The target is the MobA-like NTP transferase domain-containing protein from Actinomycetes.

Target sequence: MDAVGSRELVGLVLAAGAGRRAGGPKALRRDAEGVPWVERAVRRLDAAGCGRVLVVLGAGAERARDLVPATATVLVAAAWQAGLSASLRAGLVAAEGVASLITLVDLPDEPPSVGARLLAQAPPEPGVLARAVFDGRPGHPVLVGSDYWPTLLASVHGDSGARDLLLAEGVRGIECGDLWSGVDRDGPR

Starting minibinder sequence: MRKFPDETLENIRIRYYDGSNGAGPAYAVIYKLRLKKTGATKRIIILGLPTKEEAEAKLAEVRELYR

A model of the two together, with the target as the first chain:
């Protein structure tokens, strides 16, 4: 069955954070070539195979929405001040389909082959639960099947994203260290 | 006076989520923005508004930005 199919997998970019005091909102950040991080994240999920991409904005949303490619849907989390969990909650409430491939905005150099490997080795379905691992270190993206969305939405708090659910449910790690180092871009550069 | 003269607001409405997904009841304001130069569109959803009154206020606020 063609799943309605074409909406079965939803890419989700979490970009609502205010950033540290020196940095400002992450959704407004650009790489060294001037390309917005949100644009790279959308392109990354699209190239990995997501048919729809949602971008969750919060801090700086009115300015940041102009940086989001027209092919993606902009979600504004009204409660973004409550932390990462509010960003994840907004994204999952709006998600439709059988699974979500979830990434962070501050990984501008991550190649789309990471997400593509996850999708190839853990095909999207309501019960899927997988994440990228880089030389044994857990990272993003994370693939969360829709069977887990209600439980996750009921349990997220503050800056706690999917971590508690992933630990409790025994997430499958898929090694991607050959594809990318896994280093987060959360520091100065 | 328009705040965003290069964009046209389309199809603004309120959507209600009844909380069956575990998030609790909440309202959303949904709309589309069309770029005048290219005709390209972007869908915007403001989520997590706790009351109908807050959603109505947000909807009015968005309309004012594009009057």
């Amino acid at each position: 069955m063609d799943a309605v199919g074409s909406r079965e997998l939803v890419g989700l970019v979490l970009a609502a954070g205010a950033g540290r005091r020196a940095g400002g909102p992450k959704a407004l950040r650009r790489d060294a070539e001037g390309v917005p991080w949100v644009e790279r994240a959308v392109r990354r999920l699209d190239a990995a195979g997501c048919g729809r991409v949602l971008v969750v904005l919060g801090a700086g949303a009115e300015r940041a929405r102009d940086l989001v490619p027209a092919t993606a849907t902009v979600l504004v989390a009204a409660a973004w001040q409550a932390g990462l969990s509010a960003s994840l909650r907004a994204g999952l409430v709006a998600a439709e389909g059988v699974a979500s491939l979830i990434t962070l905005v501050d990984l501008p150099d991550e190649p789309p082959s990471v997400g593509a490997r996850l999708l190839a080795q853990a095909p999207p379905e309501p019960g899927v639960l997988a994440r990228a691992v880089f030389d044994g270190r857990p990272g993003h993206p994370v693939l969360v099947g829709s069977d887990y969305w209600p439980t996750l939405l009921a349990s997220v708090h503050g800056d706690s994203g999917a971590r508690d659910l992933l630990l409790a449910e025994g997430v499958r790690g898929i090694e991607c260290g050959d594809l990318w180092s896994g280093v987060d871009r959360d520091g100065p550069r | 006076m328009r705040k965003f003269p290069d964009e046209t607001l389309e199809n603004i409405r309120i959507r209600y989520y009844d909380g069956s997904n575990g998030a609790g009841p909440a309202y959303a304001v949904i709309y589309k923005l069309r770029l005048k130069k290219t005709g390209a569109t972007k869908r915007i959803i403001i989520l997590g508004l706790p009351t109908k009154e807050e959603a109505e206020a947000k909807l009015a606020e968005v309309r004012e930005l594009y009057r």

All structures and binding effects described here are computed predictions rather than measurements.

## Step 1: p.Ile44Gln

When p.Ile44Gln is introduced into the binder, predicted affinity falls sharply. Ile44, on the binder's fourth strand, rests against target Val74, whereas the glutamine variant cannot be placed reliably on the target. The position probably needs more nonpolar surface than glutamine offers. The starting design remains the running best.

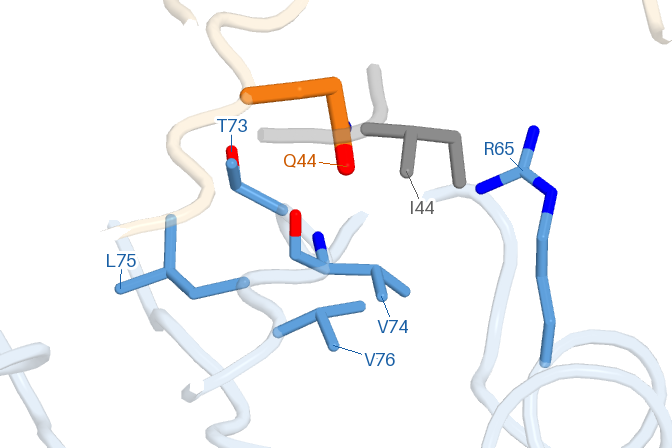
Replacement p.Ile44Gln, with the old side chain gray, the new one orange, and target Arg65 and Thr73 to Val76 blue. The close-ups each come from a single predicted structure, whose polar contacts are dashed; only those that persist from model to model count as bonds in the text.

## Step 2: p.Thr41Val

Against the running best, p.Thr41Val is predicted to bind better, and it is carried forward. Threonine and valine at this fourth-strand position both only graze target Ala70, so the contacts do not explain the gain.

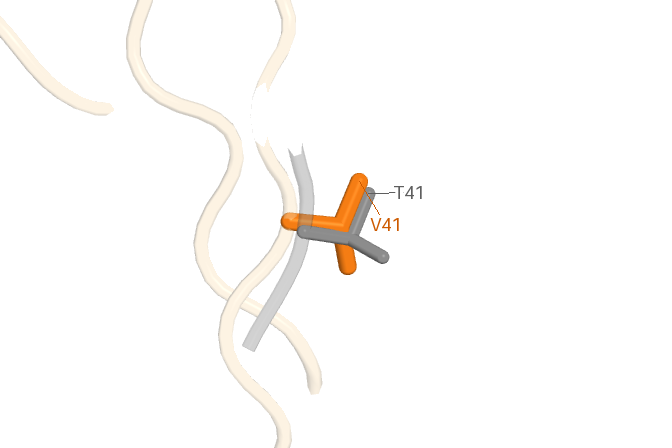
Replacement p.Thr41Val, with no target residue near enough to draw.

## Step 3: p.Leu33Ala

In the model, p.Leu33Ala appears to help binding and is retained. Leu33, on the binder's third strand, lies against target Arg65, which alanine scarcely reaches. Binder Phe4 and Ile44 gain contact with that arginine, although the similarly charged binder Lys42 also comes near it. The smaller side chain may let Arg65 settle among these neighbors.

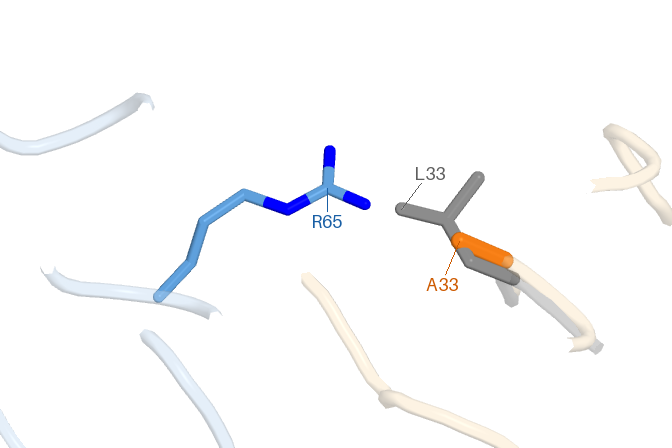
Replacement p.Leu33Ala beside target Arg65.

## Step 4: p.Arg43Tyr

With p.Arg43Tyr in the binder, predicted affinity holds about level, and the replacement is not adopted. Tyrosine adds contact with target Thr73 and keeps this fourth-strand position's hydrogen bond to target Val74. That bond joins two backbones, which may explain the tolerance for a different side chain.

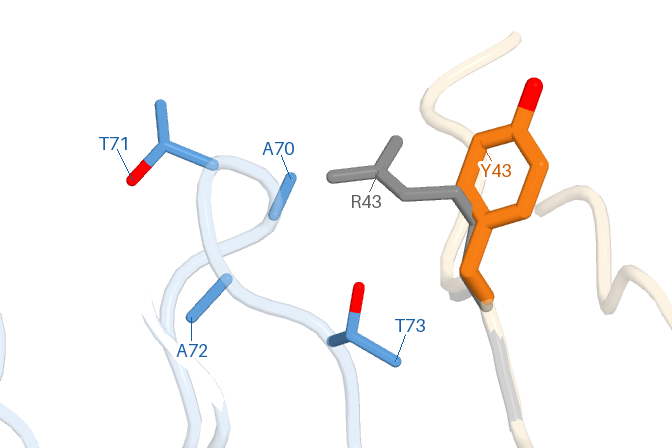
Replacement p.Arg43Tyr with target Ala70, Thr71, Ala72 and Thr73.

## Step 5: p.Ile45Met

Relative to the running best, p.Ile45Met improves computed binding and is kept. The fourth strand retains its backbone bonds to target Val74 and Val76, and the side chain still meets Leu75 while exchanging Thr73 for Ala94. Binder Ala23 also shifts from target Val93 to Leu153. The longer, flexible methionine plausibly fits better by reaching from the target's strand to its helix.

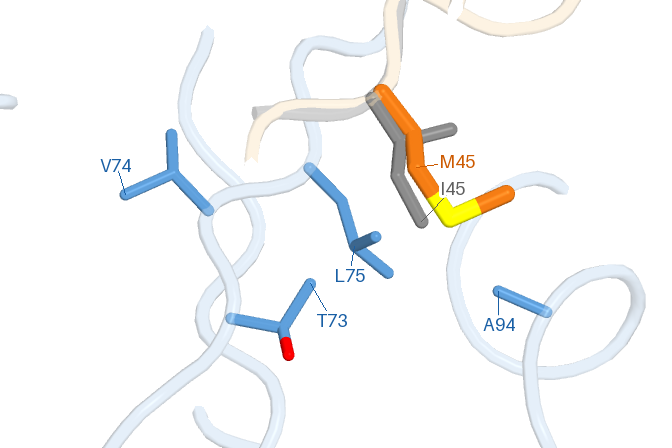
Replacement p.Ile45Met with target Thr73, Val74, Leu75 and Ala94.

## Step 6: p.Ile46Val

Modelling suggests that p.Ile46Val hurts binding, so isoleucine stays. Shorter by one carbon, valine gives up most of this fourth-strand position's contact with target Val76, and binder Ala23 loses target Leu153. Reduced hydrophobic packing is a likely cause.

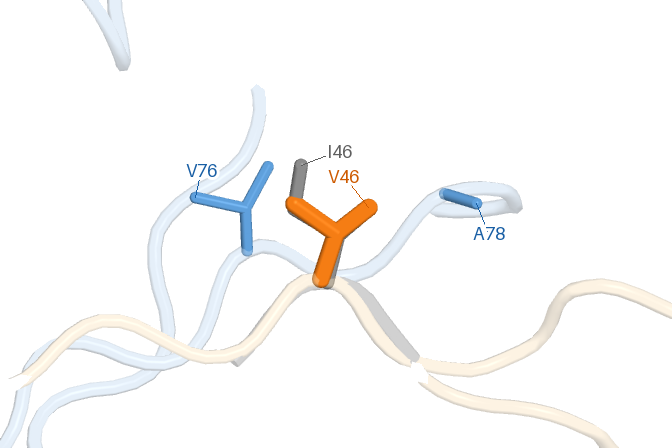
Replacement p.Ile46Val with target Val76 and Ala78.

## Step 7: p.Lys42Asp

When the binder carries p.Lys42Asp, expected affinity drops steeply, and the replacement is discarded. In the running best, fourth-strand Lys42 lies along target Arg65; with aspartate, no dependable complex emerges. In the starting design, lysine also donates hydrogen bonds to the backbone of target Arg65 and Val68. A short, negative side chain probably suits those carbonyl oxygens poorly, despite the nearby arginine.

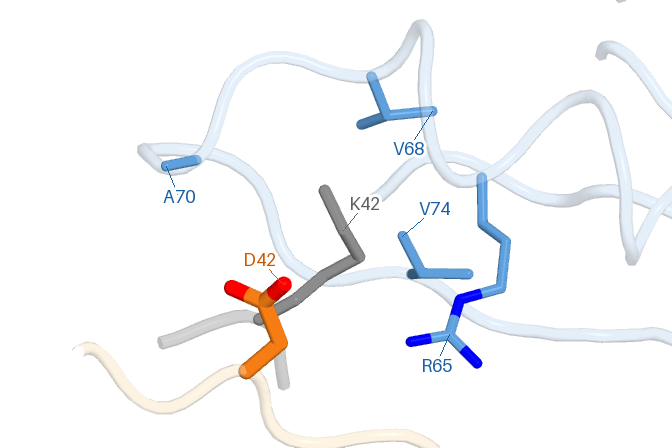
Replacement p.Lys42Asp with target Arg65, Val68, Ala70 and Val74.

## Step 8: p.Gly24Pro

Compared with the running best, p.Gly24Pro gives better predicted binding and is carried forward. Glycine in this binder loop has no lasting target contact, whereas proline sits against target Arg89. The ring supplies packing surface and may also stiffen the loop.

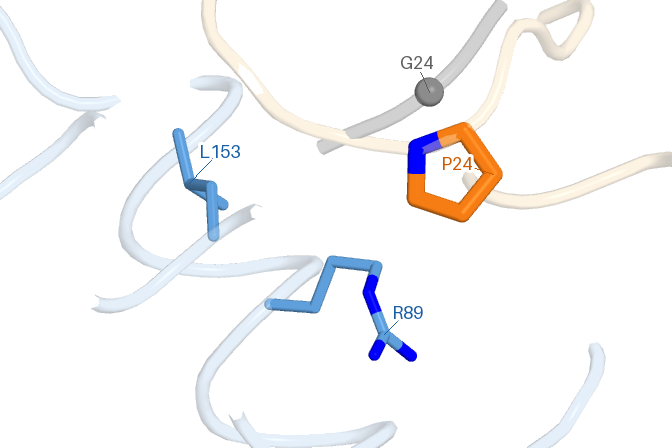
Replacement p.Gly24Pro with target Arg89 and Leu153.

## Step 9: p.Leu47Pro

In the prediction, p.Leu47Pro appears to hurt binding severely and is dropped. Proline still touches target Leu75 and Ala90, but the fourth strand's backbone bonds from this position to target Val76 and Ala78 disappear. Proline lacks an amide hydrogen and probably disrupts the strand pairing. Binder Tyr17, Asn21 and Gly22 also lose target Val93, Leu153 and Ala154, respectively. New contacts, including a salt bridge from binder Arg15 to target Glu96, do not compensate.

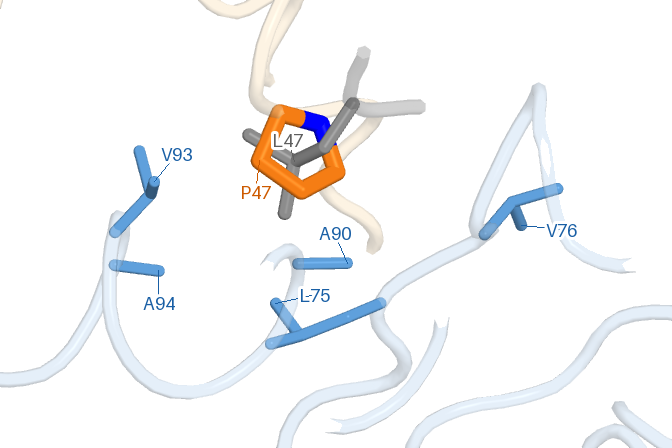
Replacement p.Leu47Pro with target Leu75, Val76, Ala90, Val93 and Ala94.

## Step 10: p.Asn11Asp

On introducing p.Asn11Asp, computed affinity is essentially unchanged, and the running best stands. Neither residue in this binder loop engages the target consistently, so the added charge presumably has little to act on.

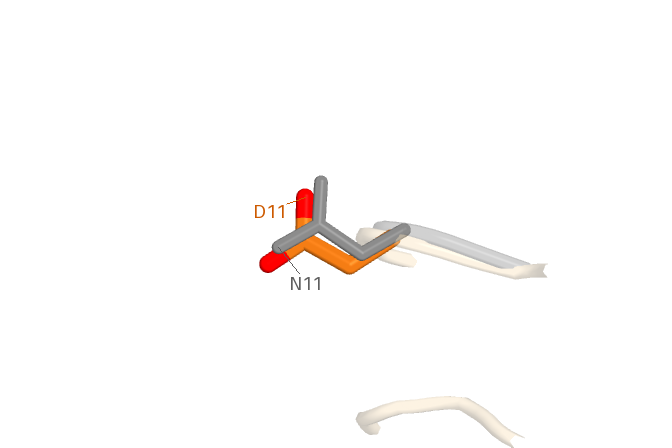
Replacement p.Asn11Asp, with no target residue within drawing distance.

## Step 11: p.Arg2Ile, p.Ile44Tyr and p.Leu65Gln

Against the running best, p.Arg2Ile, p.Ile44Tyr and p.Leu65Gln together are predicted to bind better, and all are retained. Binder loop residue Ile2 meets target Glu62, where arginine had no stable contact. On the fourth strand, Tyr44 preserves packing with target Arg65 and Val74 and adds a hydrogen bond to Arg65. In the binder's helix, Gln65 hydrogen-bonds to target Glu62, which leucine only brushed.

Binder Lys42 also gains contact with target Ala70, while binder Glu61 approaches the like charge of target Glu62. No single replacement can be credited with the gain.

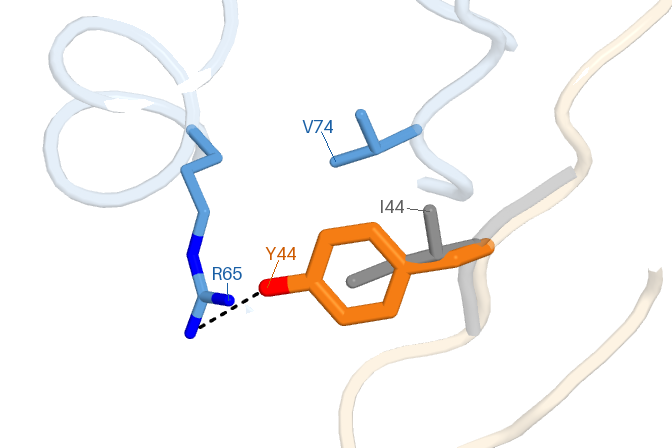
Replacement p.Ile44Tyr with target Arg65 and Val74.

## Step 12: p.Phe4Arg

As modelled, p.Phe4Arg seems neutral for binding and is not kept. Like phenylalanine, arginine in this binder loop contacts target Arg65. It adds salt bridges to target Glu62 and Asp66 and a hydrogen bond to the Glu62 backbone, while binder Tyr31 bonds to Arg65. However, it places positive charge beside Arg65, and binder Lys42 loses its bonds to the target backbone and its contact with Val74. These effects may cancel.

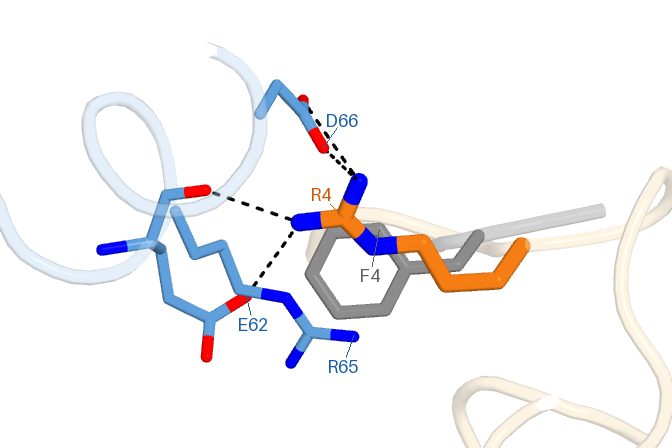
Replacement p.Phe4Arg with target Glu62, Arg65 and Asp66.

## Step 13: p.Phe4Trp, p.Lys42Leu and p.Arg43Ile

When p.Phe4Trp, p.Lys42Leu and p.Arg43Ile enter the binder together, predicted affinity falls greatly, and none is adopted. Binder Trp4 touches target Glu62 as well as Arg65, and Ile43 reproduces the contacts of Arg43. Binder Leu42 retains only target Ala70, losing Val74 and the hydrogen bonds to the Arg65 and Val68 backbone. That loss is a plausible contributor, but the replacements are not isolated, and a similar loss is tolerated alongside new bonds in step 12.

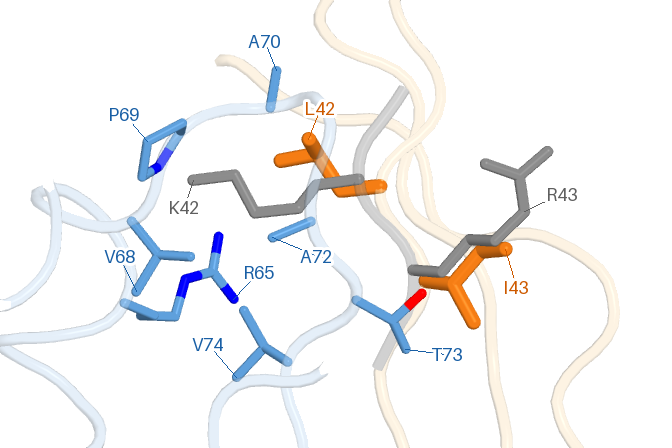
Replacements p.Lys42Leu and p.Arg43Ile with target residues including Arg65, Val68, Ala70, Thr73 and Val74.

## Step 14: p.Ala23Trp

Relative to the running best, p.Ala23Trp has worse computed binding, so alanine stays. Alanine in this binder loop nestles against target Arg89 and Leu153, whereas tryptophan spreads over Val93, Trp149, Pro150 and Leu153. Although binder Arg15 gains a salt bridge to target Glu96, binder Asn21 loses Leu153 and Gly22 loses its backbone bond to target Ala154. The bulky ring probably displaces the loop.

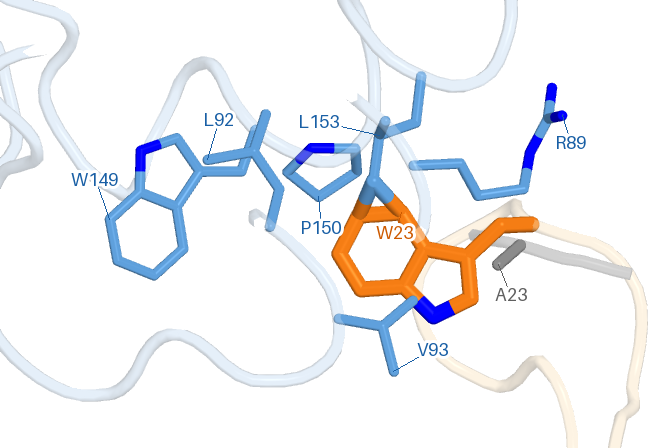
Replacement p.Ala23Trp with target Arg89, Leu92, Val93, Trp149, Pro150 and Leu153.

## Step 15: p.Ile2Tyr

The model suggests that p.Ile2Tyr makes little difference to binding, and it is not retained. Tyrosine in this binder loop keeps the contact with target Glu62 and extends to Arg63, apparently without net benefit.

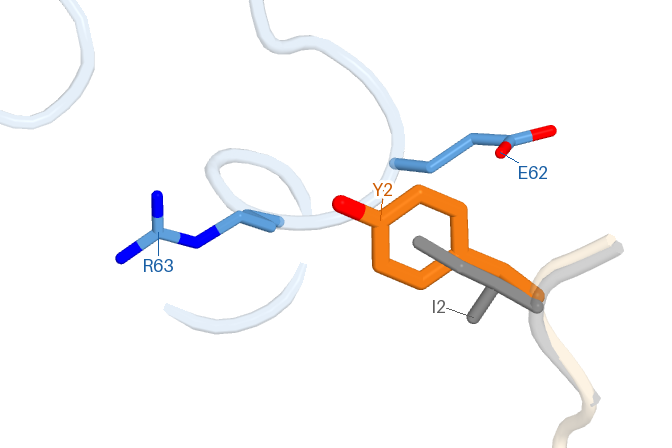
Replacement p.Ile2Tyr with target Glu62 and Arg63.

## Best-ranked design

The best variant in the series comes from step 11 and carries p.Arg2Ile, p.Gly24Pro, p.Leu33Ala, p.Thr41Val, p.Ile44Tyr, p.Ile45Met and p.Leu65Gln. It ranks far above the start in predicted binding, and its interface is modelled with confidence.

Final sequence: MIKFPDETLENIRIRYYDGSNGAPPAYAVIYKARLKKTGAVKRYMILGLPTKEEAEAKLAEVREQYR

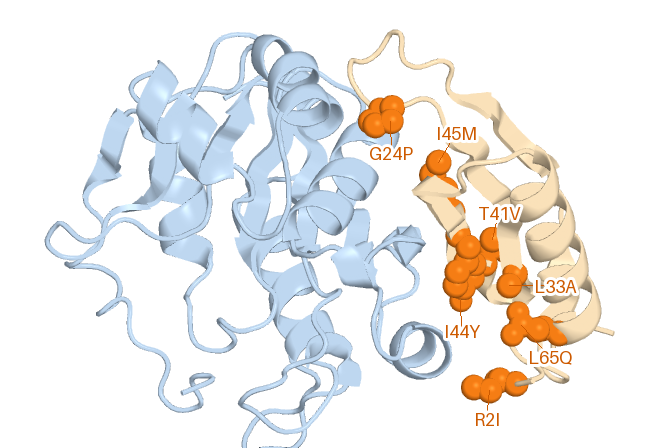
The whole final complex, with the target pale blue, the binder pale orange and side chains that differ from the start as orange spheres.

## What the target wants from a binder

The predictions favor a binder strand whose backbone, at positions 43, 45 and 47, pairs with target Val74, Val76 and Ala78. Along it, they favor ample nonpolar surface: tyrosine or isoleucine at 44, methionine at 45, isoleucine at 46 and leucine at 47. Lysine is preferred at 42, where it can bond to the target backbone, while 43 accepts arginine or tyrosine.

Around target Glu62 and Arg65, the favored binder has a small residue at 33 and, as part of a combination, isoleucine at 2 and glutamine at 65; positions 2 and 4 allow some variation. Near target Arg89 and Leu153, a compact binder loop with Ala23 and Pro24 fares best. Valine is also favored at binder position 41, for unclear reasons.

The predictions disfavor proline at binder position 47, aspartate at 42, glutamine at 44, a shortened side chain at 46 and a bulky ring at 23.